The target is a response regulator receiver protein from Hirschia.

Target sequence: MIEKFEAPKRDPKNQQLLIYSENIELVRMQRDMLKPYGVRNIVSATSPDEMMEQSAVHSMGTILVNGSSRVDPRKIISALRNEEKVRDPFAQVFFVTGSSSAQLINMIVRSGYDGILCLPFSRARLWKTIERMSETQRQFVRVGDYFGPDRRTAPAATPPKTEERRKEELLKKMGQQSQKAG

Starting nanobody, numbered sequentially along the chain: QVQLVESGGGLVQAGGSLRLSCAASGRTFSIKTMGWFRQAPGKEREFVAAIIVSVGATYYADSVKGRFTISRDNAKNTVYLQMNSLKPEDTAVYYCAASPRGRYLQLPERYDYWGQGTQVTVSS

Predicted starting complex, target first:
């Protein structure tokens, strides 16, 4: 049985936002980047356990997951999509990375993240990405053990000629559901 | 425990609109999902729409998607069904239902609480 959901839209400034990173400097930087835009509710976590504790207590609207070599991004998103572990499994979850190989982007797209942000980025780009997706109608599906954004209808890319083209195609798939603010 | 009261039904011409309301009272803190079902004479009860009340995520039957909108007023413990572009095939008794569960929302057996129903009649 396939269940299809329309995820709720978010108020970009009033939603609860969580920043997760094992690197406290990234947490501070990203919090500071959002302050000028009037984001009122930001919490942070420096471990997966803390992230899950915050997500069980608060209904998260947006989660920024900073990648690390220590924690599998697939395990993180699987936990955040588990309705028995979090208050809101429809949070818009962005994977933040300094590494942007096509292999990583493909794994992130298929794992259930709403979007990906490649470092370095400006505060304007960070805010626009969050704002645009918060106002977008997102479609979620439950199919077998998967729960998350509906990625199953994405068109197959033509055979990629370069790593750069492959990355562009994967980012477009994510952008079709959360296109940058207009 | 939980009581559900529907309102807003009536007679409307094809192409018209109606808005149904379902007010919940009692021990509503246990309710995770509220939904609408409908039953035409001689037919089985069929799923129309559901909302996960804590987060606002919605689910629609294919036959009504794009025409009907389910929504919630948290302050009033009330769920609404805005029905646009009504067709004679939409004629039925509409039932509000509530469940402590968040899965298999189209199955009537997943819902523990039911309203008494409100008639919607769409004339051609």
């Amino acid at each position: 049985m396939i269940e299809k959901f329309e995820a709720p839209k978010r108020d970009p400034k009033n939603q609860q936002l969580l920043i997760y990173s094992e690197n406290i400097e990234l947490v501070r930087m990203q919090r500071d980047m959002l302050k000028p835009y009037g984001v009122r509710n930001i919490v942070s976590a420096t471990s997966p356990d803390e992230m899950m504790e915050q997500s069980a207590v608060h209904s998260m609207g947006t989660i920024l997951v900073n990648g690390s070599s220590r924690v599998d991004p697939r395990k993180i998103i699987s936990a955040l999509r588990n309705e028995e572990k979090v208050r809101d499994p429809f949070a818009q979850v962005f994977f933040v990375t300094g590494s942007s190989s096509a292999q990583l982007i493909n794994m992130i797209v298929r794992s259930g993240y709403d979007g990906i942000l490649c470092l370095p980025f400006s505060r304007a780009r960070l805010w626009k990405t969050i704002e645009r997706m918060s106002e977008t109608q997102r479609q979620f599906v439950r199919v077998g053990d998967y729960f998350g954004p509906d990625r199953r209808t994405a068109p197959a890319a033509t055979p990629p000629k370069t790593e750069e083209r492959r990355k562009e195609e994967l980012l477009k798939k994510m952008g079709q559901q959360s296109q940058k603010a207009g | 425990q939980v009581q559900l009261v529907e309102s807003g039904g009536g007679l409307v011409q094809a192409g018209g609109s109606l808005r149904l309301s379902c007010a919940a009272s009692g021990r509503t803190f246990s309710i995770k999902t509220m939904g609408w079902f409908r039953q035409a004479p001689g037919k089985e009860r069929e799923f129309v729409a559901a909302i996960i009340v804590s987060v606002g995520a919605t689910y629609y039957a294919d036959s009504v998607k794009g025409r009907f909108t389910i929504s919630r007023d948290n302050a009033k413990n009330t769920v609404y069904l805005q029905m646009n572009s009504l067709k004679p095939e939409d004629t039925a008794v509409y039932y509000c239902a509530a469940s402590p569960r968040g899965r298999y929302l189209q199955l009537p057996e997943r819902y523990d609480y039911w309203g008494q129903g409100t008639q919607v009649t769409v004339s051609s």

Every structure and effect on binding described here comes from computation, and none has been measured.

## Trial 1: positions 52, 55, 56 and 103

The nanobody receives I to Y at position 52, V to I at position 55, G to Y at position 56 and R to L at position 103, and predicted binding is far weaker. In the starting design, CDR2 residue I52 rests against target F5 and F90, and V55 against target D88 and F90. G56 only grazes the target, while R103 in CDR3 forms a salt bridge with target E83. The variant has no reliable pose. Crowding and loss of the salt bridge are plausible causes, but their effects cannot be separated. The starting design remains the reference.

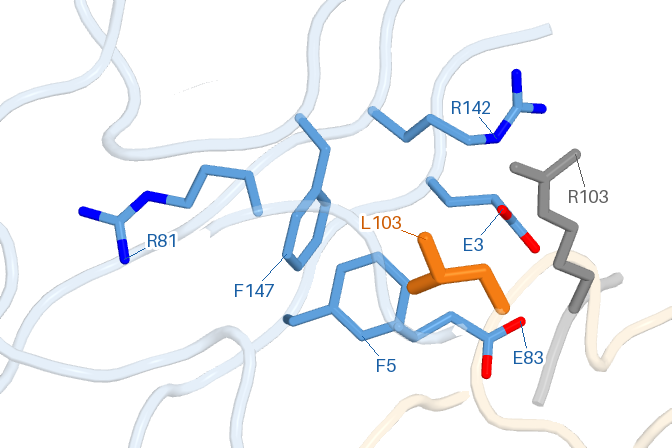
R to L at position 103 near target E83 and R142, with the old side chain gray, the new one orange and target residues blue. In every panel, a dashed line is a polar contact in that particular model; the description keeps to bonds found in a majority of the models.

## Trial 2: position 59

With Y to T at position 59 in CDR2, predicted binding is far stronger. The tyrosine lies against target E3 and K4, whereas threonine forms a hydrogen bond to the backbone of K4. Binder Q106 also loses its packing against target M1. A smaller side chain may fit more easily beside this target strand, so the gain need not come from the hydrogen bond. The variant becomes the reference.

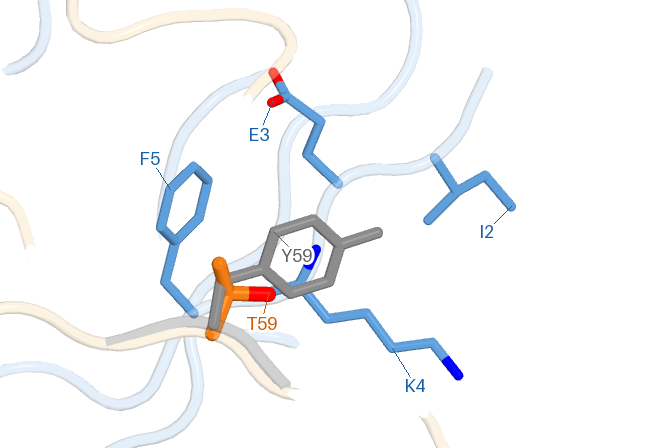
Y to T at position 59, with target I2, E3, K4 and F5.

## Trial 3: position 102

The replacement G to L at position 102 is predicted to improve binding. This CDR3 glycine makes no lasting contact, but leucine reaches target E83. Although glutamate ends in a charge, the inner part of its side chain is nonpolar, and covering it may explain the gain. L102 is carried forward.

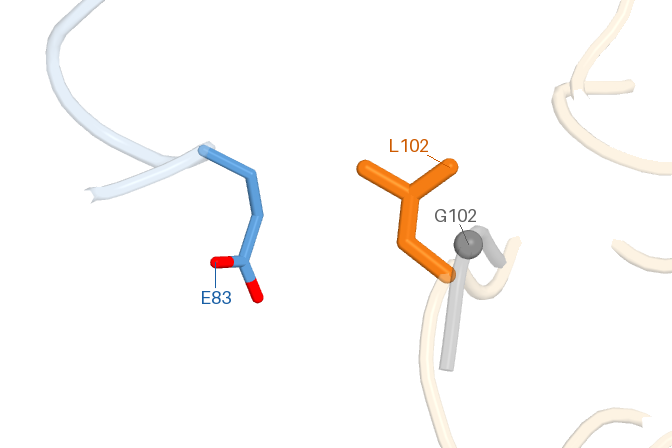
G to L at position 102, with target E83.

## Trial 4: position 56

For G to F at position 56, the predicted effect is negative. Glycine lightly brushes target P8, and phenylalanine finds no steady partner. The contacts explain little, but the CDR2 loop may need a backbone shape that glycine adopts more readily than other residues. The reference keeps G56.

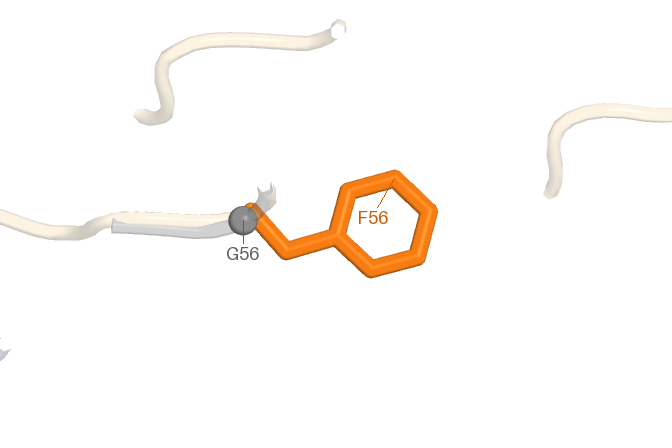
G to F at position 56, with no target residue near enough to be drawn.

## Trial 5: position 107

Introducing L to T at position 107 in CDR3 is predicted to impair binding. Leucine packs against target M1, which the shorter, more polar threonine hardly reaches. Binder L105 gains contact with target F5, apparently without making up the difference. The methionine seems to favor a larger nonpolar partner, and L107 stays.

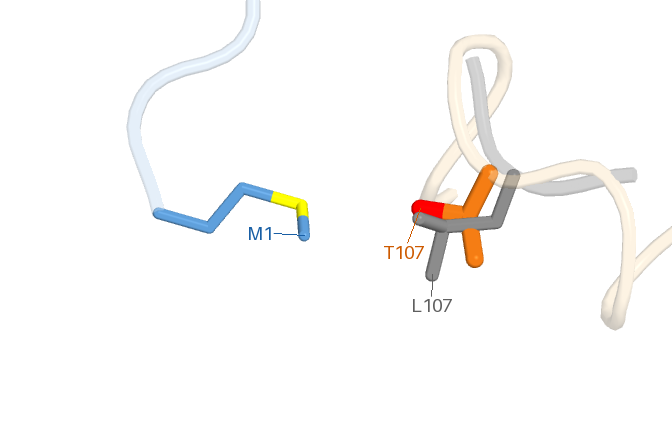
L to T at position 107, with target M1.

## Trial 6: position 58

The replacement T to I at position 58 is predicted to be tolerated, with little change in binding. Both residues make the same hydrogen bond from the CDR2 backbone to the backbone of target E6. That bond does not involve the side chain, which probably makes the threonine hydroxyl dispensable. The reference is unchanged.

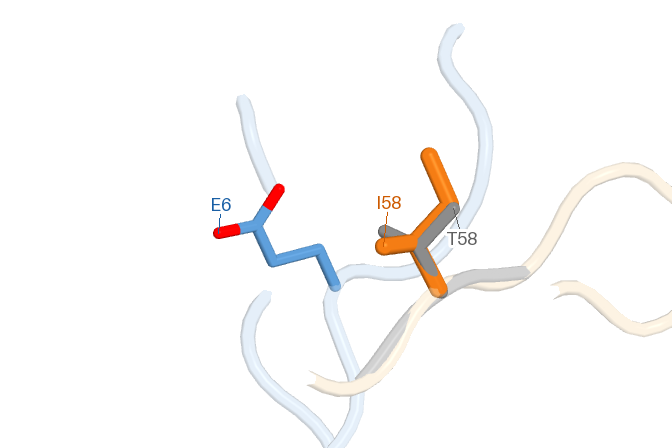
T to I at position 58, with target E6.

## Trial 7: position 106

After Q to S at position 106, predicted binding is about the same. In the reference, this CDR3 glutamine makes only glancing contact with target M1, as does serine in the variant. Shortening the side chain thus appears to cost little. Q106 is retained.

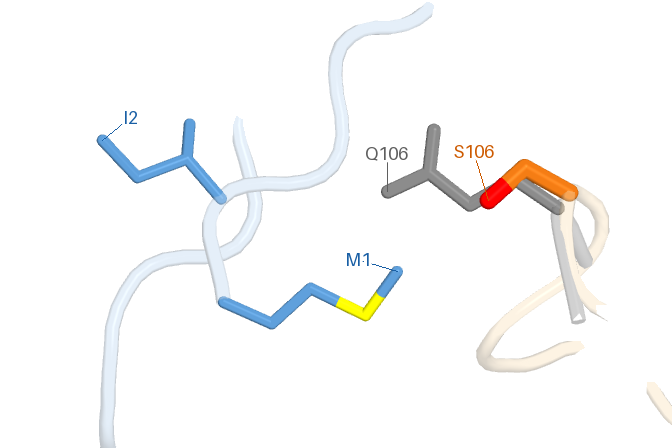
Q to S at position 106, with target M1 and I2.

## Trial 8: position 59

The predicted effect of T to I at position 59 is neutral. Isoleucine gives up the hydrogen bond to the backbone of target K4 and instead packs against K4 and F5. Since polar and nonpolar residues serve about equally well, their shared advantage over the original tyrosine may be a more compact shape. The reference keeps T59.

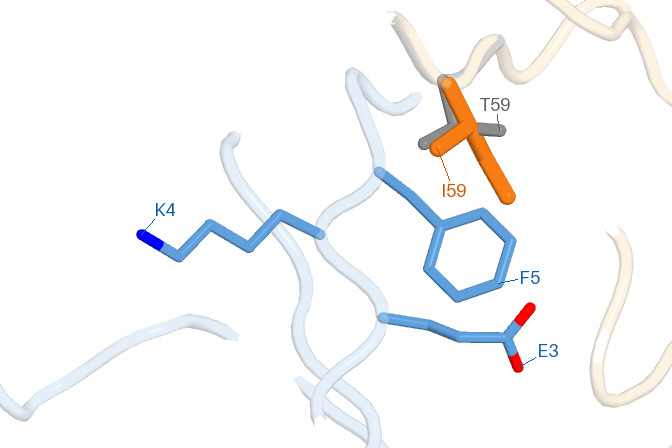
T to I at position 59, with target E3, K4 and F5.

## Trial 9: positions 52, 56, 57 and 104

Together, I to E at position 52, G to L at position 56, A to L at position 57 and Y to D at position 104 are predicted to be highly damaging. In the reference, I52 and A57 both touch target F90, and I52 also meets F5. G56 skims target P8, while Y104 lies against target M1 and bonds through its backbone to target E3. The variant cannot be placed with confidence. A charge against the aromatic rings, added bulk in CDR2 or an acid near E3 could each contribute. None of these replacements is kept.

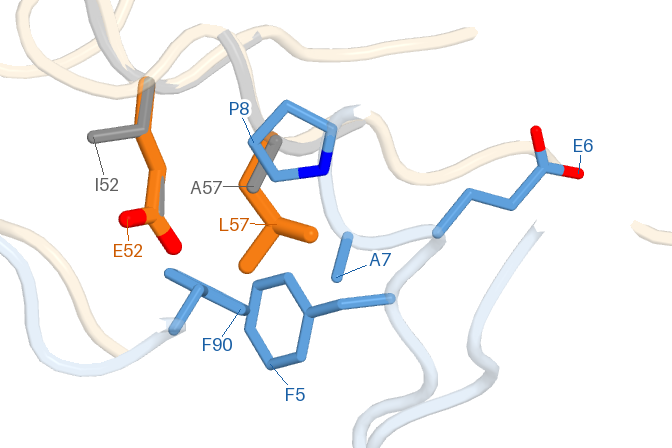
A to L at position 57 and I to E at position 52, with the variant laid onto the earlier pose beside target F5, E6, A7, P8 and F90.

## Trial 10: positions 55, 57, 58 and 103

Combining V to I at position 55, A to F at position 57, T to K at position 58 and R to L at position 103 makes predicted binding far weaker. The replacements enlarge the residues that touch target F90 from positions 55 and 57, alter the residue bonded to target E6, and remove the charge that pairs with target E83. No dependable pose emerges. Trial 1 shares I55 and L103, which casts suspicion on them without isolating either. The reference stands.

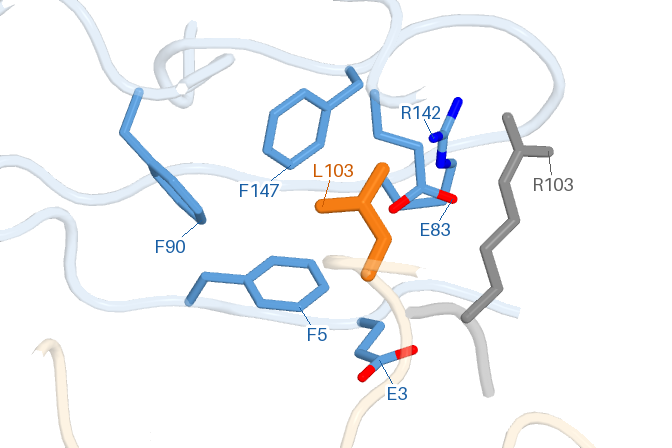
R to L at position 103, with target residues including E83, F90 and R142.

## Trial 11: position 104

With Y to N at position 104, predicted binding is essentially unchanged. Asparagine loses the ring's contact with target M1 but preserves the hydrogen bond from the CDR3 backbone to target E3. The backbone therefore seems to matter more here than the ring. Y104 remains in the reference.

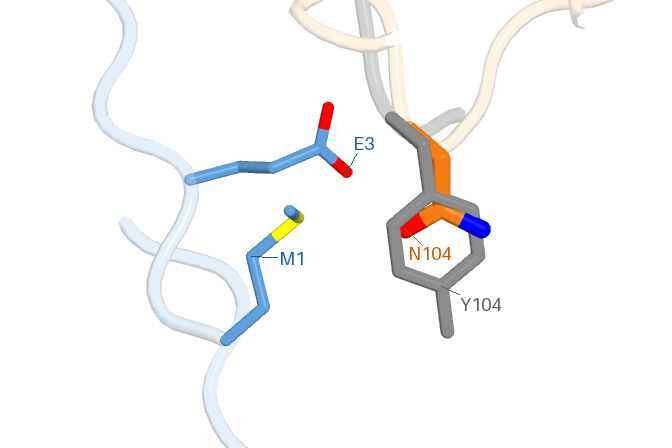
Y to N at position 104, with target M1 and E3.

## Trial 12: positions 54, 58, 59 and 108

The combination of S to E at position 54, T to V at position 58, T to L at position 59 and P to A at position 108 is predicted to be advantageous. Where CDR2 residue S54 has no steady contact, glutamate forms a salt bridge with target R87. V58 keeps the backbone bond to target E6 and adds packing against it. L59 trades threonine's hydrogen bond for contact along target E3, K4 and F5. Neither residue at position 108 engages the target steadily, although binder Q106 gains a hydrogen bond to the backbone of target I2.

The new charge pair and the broader packing could both help, but no replacement can be credited alone. All four enter the new reference.

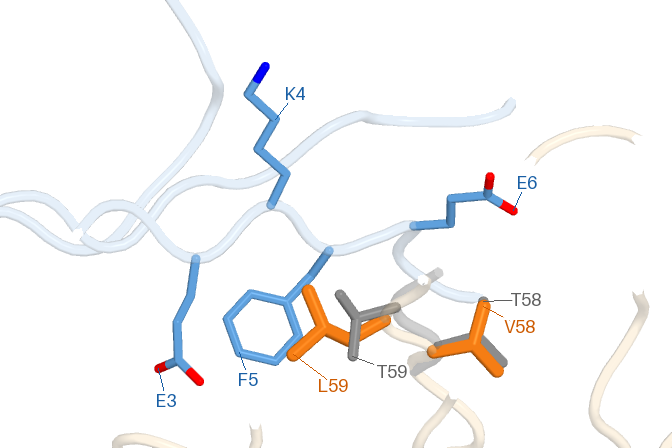
T to V at position 58 and T to L at position 59, with target E3, K4, F5 and E6.

## Trial 13: position 56

Predicted binding is weaker with G to V at position 56. Glycine just touches target E6 and P8, and valine only grazes P8. As with phenylalanine, the side chain adds no substantial contact, which supports the inference that the loop itself prefers glycine. G56 is kept.

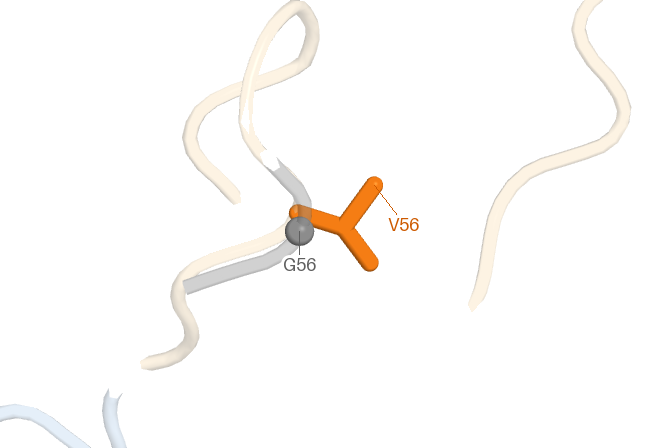
G to V at position 56, with no target residue within drawing range.

## Trial 14: position 103

Reversing a charge through R to E at position 103 is predicted to impair binding. Arginine packs against target E83 and R142, pairing with the acid while sitting near the like charge of R142. Glutamate inverts this arrangement, pairing with R142 and lying close to E83. Binder E54 also gains a hydrogen bond to target S59, and the backbone of binder L102 bonds to E83 and R142. Despite these additions, the site appears better suited to arginine and its bridge to E83, so R103 stays.

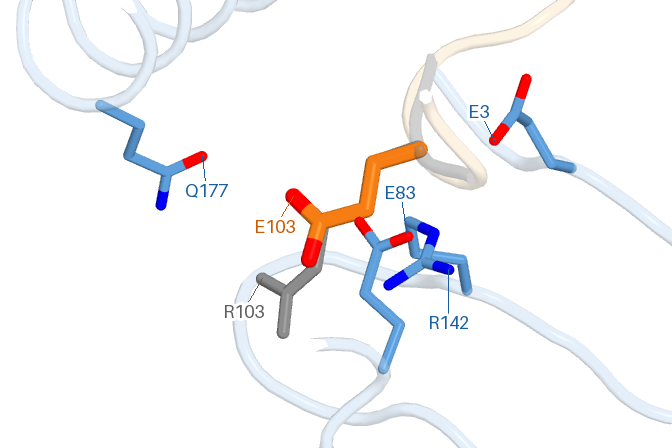
R to E at position 103, with the old binder laid onto the new pose near target E83 and R142.

## Trial 15: position 103

For R to Y at position 103, the predicted effect is strongly negative. Tyrosine still lies against target R142 but loses both the packing and the salt bridge with target E83. Binder Q106 gains a backbone hydrogen bond to target E3. Tyrosine pairs with neither target charge, which may explain why it fares worse than glutamate. The reference retains R103.

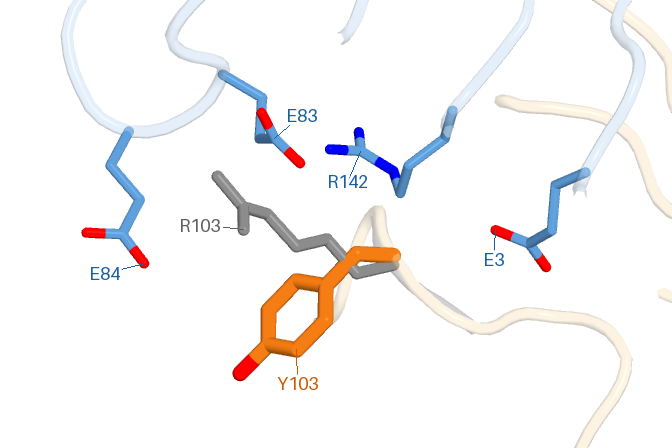
R to Y at position 103, with target E3, E83, E84 and R142.

## Trial 16: position 104

The replacement G for the tyrosine, Y to G at position 104, leaves predicted binding about level. The backbone hydrogen bond to target E3 survives even without a side chain. Elsewhere, binder Q106 gains packing against target M1, and binder R103 loses its packing against target E83. As with asparagine, the result suggests that this position works mainly through its backbone. The reference is unchanged.

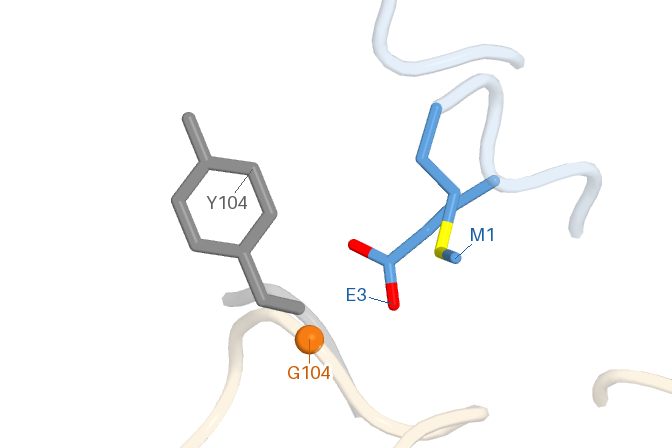
Y to G at position 104, with target M1 and E3.

## The final design

The best design is the reference established in trial 12. It differs from the start by E54, V58, L59, L102 and A108, its modelled interface is confident, and its predicted binding is far stronger.

Final sequence: QVQLVESGGGLVQAGGSLRLSCAASGRTFSIKTMGWFRQAPGKEREFVAAIIVEVGAVLYADSVKGRFTISRDNAKNTVYLQMNSLKPEDTAVYYCAASPRLRYLQLAERYDYWGQGTQVTVSS

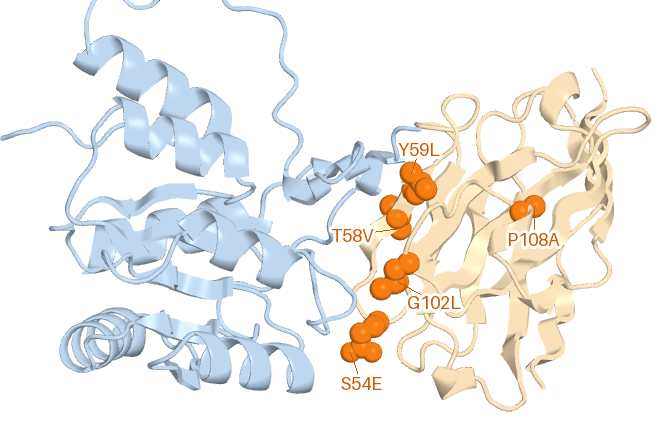
The whole final complex, with the target pale blue, the binder pale orange and side chains that differ from the start as orange spheres.

The predictions favor a binder that follows the target's N-terminal residues, with backbone hydrogen bonds from position 58 to E6 and from positions 104 and 105 to E3. Side chains can vary at positions 58, 104 and 106. Position 59 favors a residue smaller than tyrosine, whether threonine, isoleucine or, in combination, leucine. Leucine also suits position 102, against target E83, and position 107, against target M1.

Among charged residues, the predictions favor arginine at position 103, paired with target E83. Glutamate at position 54 offers a bridge to target R87, although its benefit is not isolated. Nonpolar I52, V55 and A57 cover target F90 and are best retained, with the caveat that they are only ever replaced in groups. The clearest things to avoid are a side chain at position 56, tyrosine at position 59, the loss of arginine at position 103, and a short polar residue at position 107.